# Side chains at the interface between a minibinder and a Tsi6 domain

The surface covered by this binder was a mostly helical patch on a Tsi6 domain-containing protein from Pseudomonadota. It offered a run of small and branched nonpolar residues, some exposed backbone, a tyrosine and several charged side chains. The binder was a helical minibinder of 92 residues. All the structures and changes in binding described here came from computer prediction, not from laboratory measurement.

Target sequence: MNERIELLLRAQNQCGKLMVMYPENITLQSIDSQIQYLIDLENGVTNDRSKLSQIIIGVQTAREIEGLDENAADIFYKVASEAKLM

Starting binder: SKPPTEEEKKEIAALRPILQEALAFLHANPEKVKKIKHSKFIVSDLEKVVKMDDPQVIREDLEFIIKLLQRQPKVISKEKADSYWEKFRAIQ

In the starting model, the binder's third helix lay across target Ile56, Gly58 and Val59, and reached target Tyr77, Ala80, Ser81 and Lys84. Its fourth helix met target Val59, Ala62 and Arg63. Each candidate carried a single swap and was compared with the baseline, meaning the best design up to that point.

## 1. D45E

The first candidate, D45E in the binder's third helix, was computed to be strongly unfavorable. Binder Asp45 had rested against target Ile56, Gly58 and Val59, and had hydrogen-bonded to the backbone of the last two. With glutamate there, the binder could not be placed reliably.

Glutamate keeps the charge and adds just one methylene. Backbone groups have little freedom to follow a moving partner, however, so the extra length probably carried the carboxylate out of position. The starting design remained the baseline.

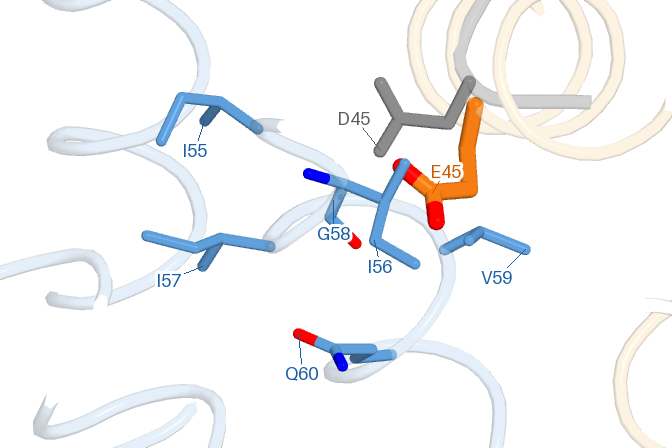
D45E is overlaid on the earlier pose near target Ile56, Gly58 and Val59, with the old side chain in gray, the new one in orange and target residues in blue. Throughout, dashed lines are the polar contacts of just the one model drawn; the discussion ignores those that don't recur across predictions.

## 2. V57A

Shortening a side chain in the fourth helix with V57A also came out as highly unfavorable in the calculation. Binder Val57 had only grazed target Ile56, yet the alanine variant had no dependable binding geometry. So slight a contact did not explain so large a loss. Valine may have helped hold the binder's own helices together, and it was retained.

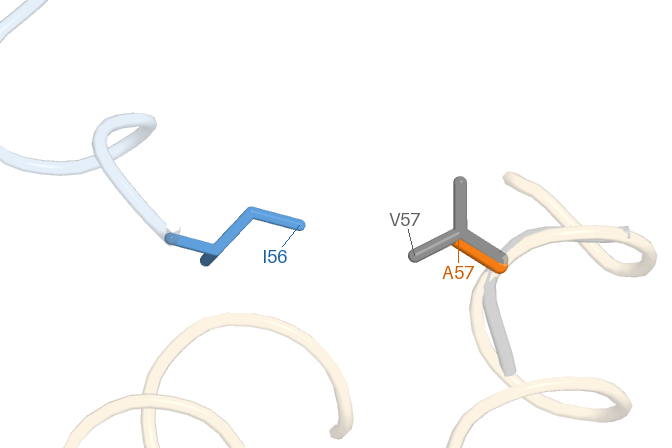
V57A is shown on the earlier design's pose beside target Ile56.

## 3. F41Y

F41Y added a hydroxyl to a ring in the third helix, and the prediction was sharply unfavorable. Binder Phe41 had sat against target Gly58, Tyr77, Ala80 and Ser81. Tyrosine kept those neighbors except for Ala80. One reading is that the site had little room for a longer, more polar side chain. The swap was dropped.

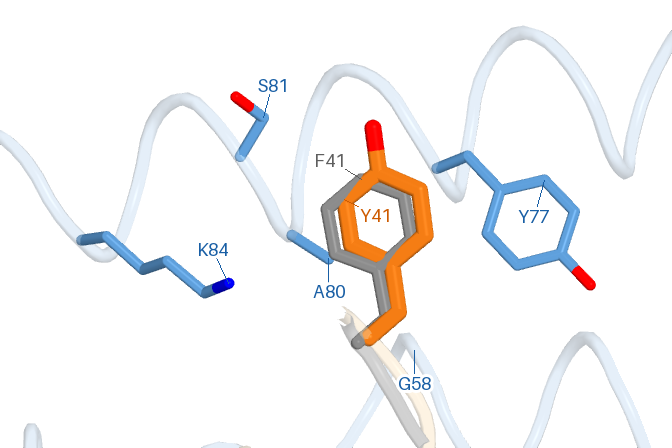
F41Y appears among target Gly58, Tyr77, Ala80, Ser81 and Lys84.

## 4. H38Y

In the loop before the third helix, H38Y was computed to be very unfavorable. Binder His38 had hydrogen-bonded to target Glu66 and leaned on target Tyr77. Tyrosine did both and also pressed against Glu66, while binder Phe41 lost touch with target Gly58. The larger ring may have nudged the neighboring helix out of its seat, so histidine stayed.

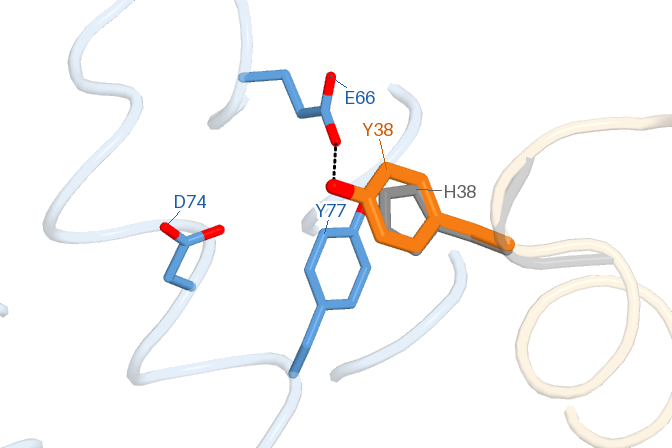
H38Y is drawn with target Glu66, Asp74 and Tyr77.

## 5. K40D

K40D reversed a charge in the third helix and was computed to be strongly favorable. Both the old lysine and the new aspartate merely brushed target Lys84, so direct contacts did not account for the gain.

Charges act at a distance, though, and replacing a positive group near Lys84 with a negative one plausibly turned repulsion into attraction. This candidate became the baseline, and Asp40 was carried forward.

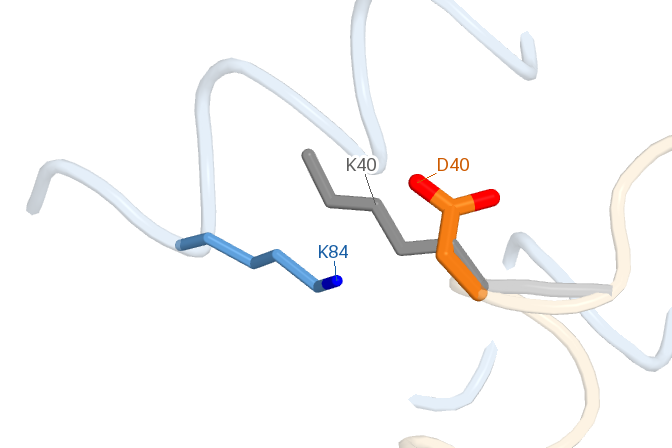
K40D is shown next to target Lys84.

## 6. K48L

Farther along the same helix, K48L was predicted to be unfavorable against the new baseline. Binder Lys48 had done two jobs, lying along target Ser53 and Ile56 while hydrogen-bonding to the backbone of target Leu52 and Ile55. Leucine preserved the packing but had no amino group for those bonds.

Binder Asp45 gained a contact with target Gly58 and a salt bridge to target Lys84, apparently too little to compensate. Lys48 was kept.

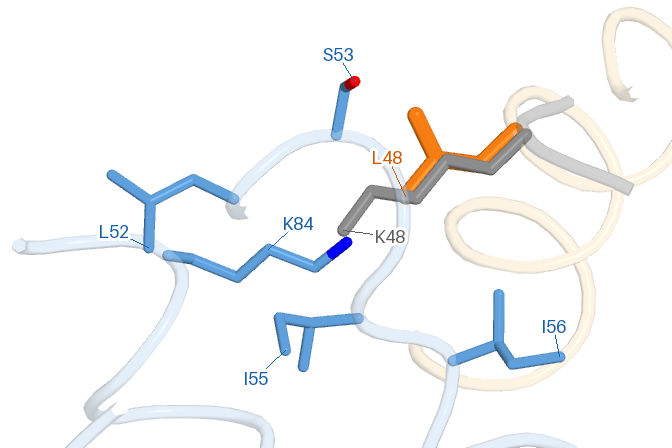
K48L is pictured with target Leu52, Ser53, Ile55, Ile56 and Lys84.

## 7. V49T

At the next binder position, V49T gave a heavily unfavorable prediction. Val49 had made a nonpolar contact with target Ile56, and the threonine variant yielded no trustworthy arrangement of the complex. The two side chains are nearly the same shape, but threonine trades a methyl for a hydroxyl. Burying that hydroxyl against isoleucine was the likely cost, and the baseline stood.

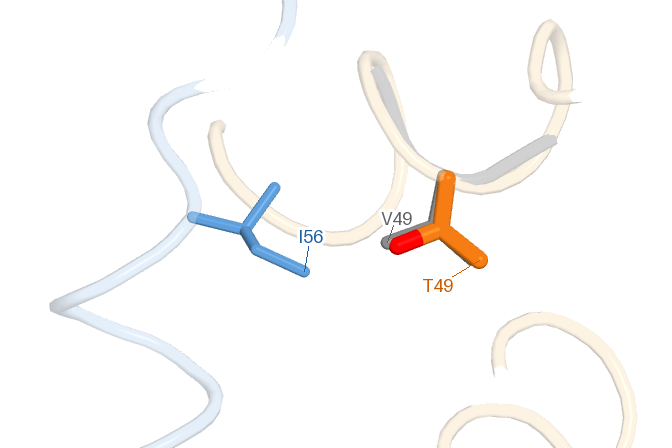
V49T is superimposed on the earlier pose, alongside target Ile56.

## 8. H38I

H38I put an aliphatic residue in the binder's loop and was computed to be markedly unfavorable. Where histidine had engaged target Glu66 and Tyr77, isoleucine left the binder's placement uncertain. Taken with H38Y, this suggested that the position suited a compact polar ring better than a larger ring or a branched hydrocarbon. His38 remained.

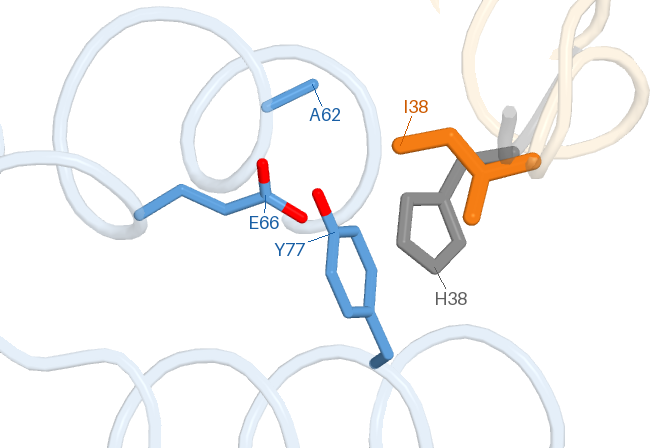
H38I is laid onto the earlier pose near target Ala62, Glu66 and Tyr77.

## 9. E60D

The calculation for E60D, in the fourth helix, was unfavorable. Binder Glu60 had formed a salt bridge with target Arg63, which the shorter aspartate scarcely reached. Because the charge was unchanged, lost reach was the likelier explanation. The swap was set aside.

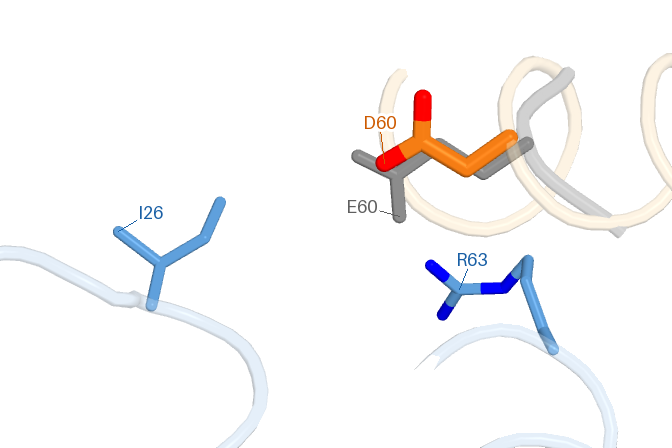
E60D is displayed with target Ile26 and Arg63.

## 10. K48Y

Placing an aromatic ring in the third helix with K48Y was computed to be deeply unfavorable. No convincing bound structure emerged to compare with that of binder Lys48, which had bonded to the backbone of target Leu52 and Ile55. Tyrosine can donate a hydrogen bond, but its rigid ring presumably could not follow the path of a slender, flexible lysine. The baseline was unchanged.

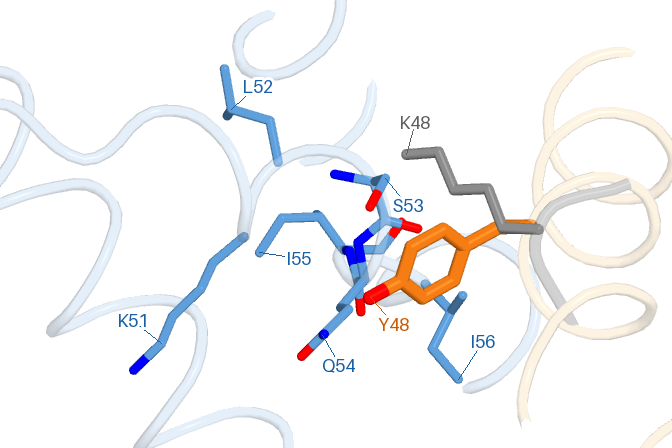
K48Y is set on the earlier pose beside the target stretch from Lys51 to Ile56.

## 11. F41L

F41L removed an aromatic ring from the third helix, and the computed effect was favorable. In the baseline, binder Phe41 had touched target Gly58, Tyr77 and Ser81, whereas leucine settled against Tyr77 and Ala80. Binder His38 also lost its hydrogen bond to target Glu66, so that bond seemed dispensable.

Leucine outperformed phenylalanine here, and phenylalanine had earlier outperformed tyrosine, an order consistent with a site that preferred a modest nonpolar side chain. Leu41 joined Asp40 in the new baseline.

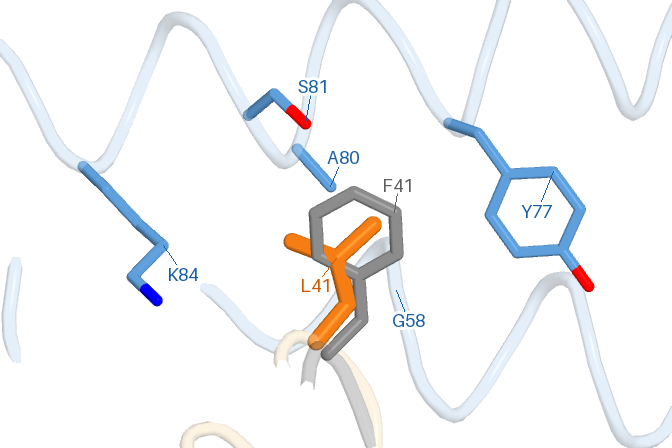
F41L is seen among target Gly58, Tyr77, Ala80, Ser81 and Lys84.

## 12. E60K

The charge reversal E60K was computed to be roughly neutral. Binder Glu60 had both packed against target Arg63 and formed a salt bridge with it. Lysine maintained the packing while bringing a positive charge close to the arginine.

Charge alone would have suggested a penalty. Since the short aspartate had fared worse and the long lysine had not, length may have mattered more than sign at this position. With nothing gained, Glu60 stayed.

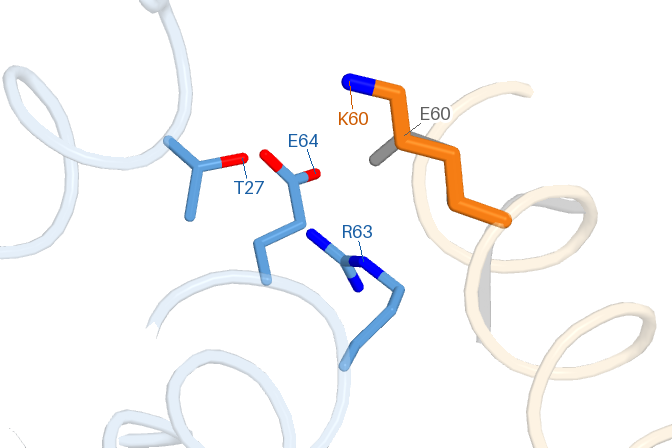
E60K is shown with target Thr27, Arg63 and Glu64.

## 13. H27Y

H27Y, in the binder's first helix, left predicted binding essentially unchanged. Neither histidine nor tyrosine made a lasting contact with the target, which probably explained the indifference. The swap was not carried forward.

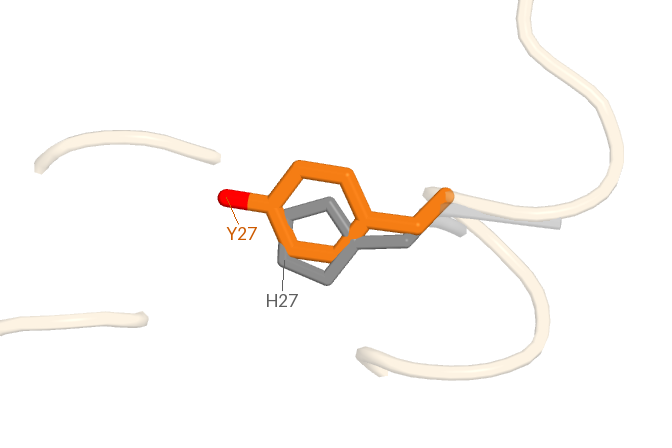
H27Y is shown with no target residue near enough to draw.

## 14. F64E

Introducing an acid into the fourth helix with F64E was computed to be unfavorable. Binder Phe64 had covered target Val59, Ala62 and Arg63. Glutamate retained only the contact with Arg63 and formed no salt bridge to it, while binder Leu41 picked up a contact with target Ser81. Uncovering the nonpolar valine and alanine probably outweighed that addition, and phenylalanine was retained.

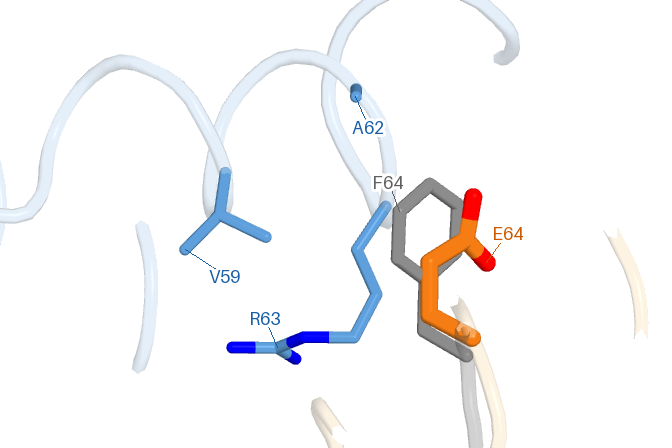
F64E is drawn opposite target Val59, Ala62 and Arg63.

## 15. D45P

The prediction for D45P, within the third helix, was severely unfavorable. Binder Asp45 had contacted target Ile56 and Val59 and bonded to the backbone of Gly58 and Val59. The proline variant found no reliable position on the target.

Proline lacks the carboxylate and tends to distort a helix, and either could have contributed. Together with D45E, the result pointed to a need for aspartate's particular geometry. The baseline held.

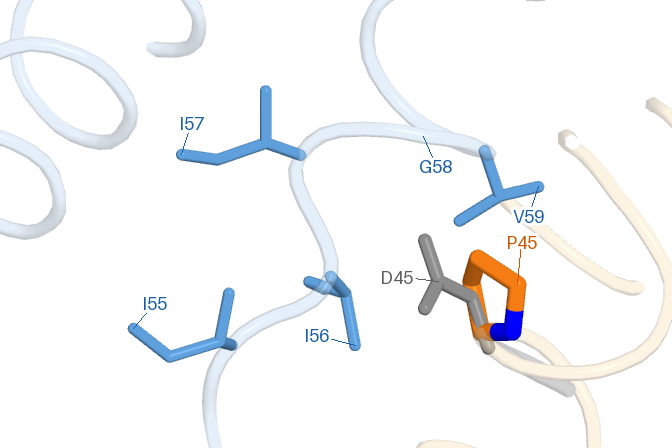
D45P is overlaid on the earlier pose along target Ile55 through Val59.

## 16. R89K

R89K exchanged one positive residue for another in the binder's fifth helix and was computed to be about neutral. Neither side chain engaged the target consistently, so there was probably little for the swap to alter. Arg89 stayed.

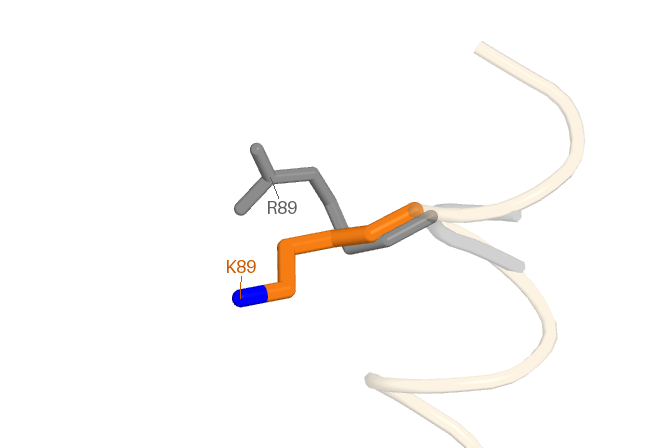
R89K appears without any target residue in drawing range.

## What the predictions favored on this surface

The best design overall was candidate 11, which carried K40D and F41L. Its predicted binding was far better than that of the start, and its interface was modelled with confidence.

Final binder: SKPPTEEEKKEIAALRPILQEALAFLHANPEKVKKIKHSDLIVSDLEKVVKMDDPQVIREDLEFIIKLLQRQPKVISKEKADSYWEKFRAIQ

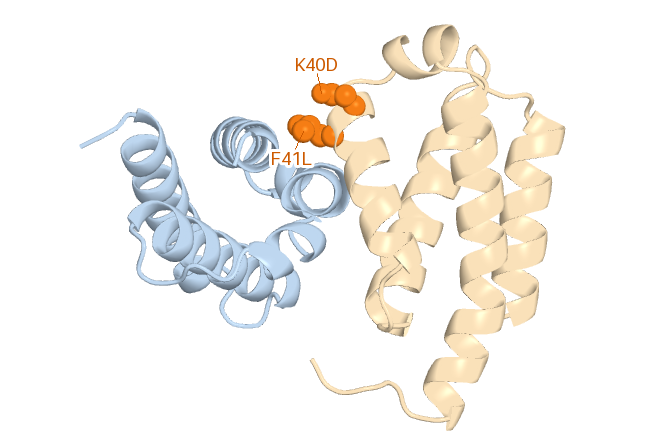
The final complex is shown with the target in pale blue, the binder in pale orange and the side chains changed by K40D and F41L as orange spheres.

The predictions favored precise partners for the target's exposed backbone. Binder Asp45 served target Gly58 and Val59, and binder Lys48 served target Leu52 and Ile55. Every replacement tried at those two positions was computed to be unfavorable.

Around those bonds, they favored fitted nonpolar side chains: binder Val49 on target Ile56, Leu41 on target Tyr77 and Ala80, and Phe64 across target Val59, Ala62 and Arg63. Binder Val57 was preferred to alanine, and the compact His38 was preferred beside target Tyr77. Binder Ile42, Leu46 and Met52 added packing in the final model but were never varied.

Charge preferences depended on the site. Aspartate was much preferred to lysine at binder position 40, near target Lys84, whereas position 60 seemed mainly to need enough length to reach target Arg63. The final salt bridges from binder Lys37 to target Glu66 and from binder Asp61 to target Arg63 went untested.

Finally, the predictions argued against tyrosine at binder positions 38, 41 and 48, isoleucine at 38, polar replacements at 49 and 64, shorter side chains at 57 and 60, and swaps that disturbed the hydrogen bonds to the target's backbone.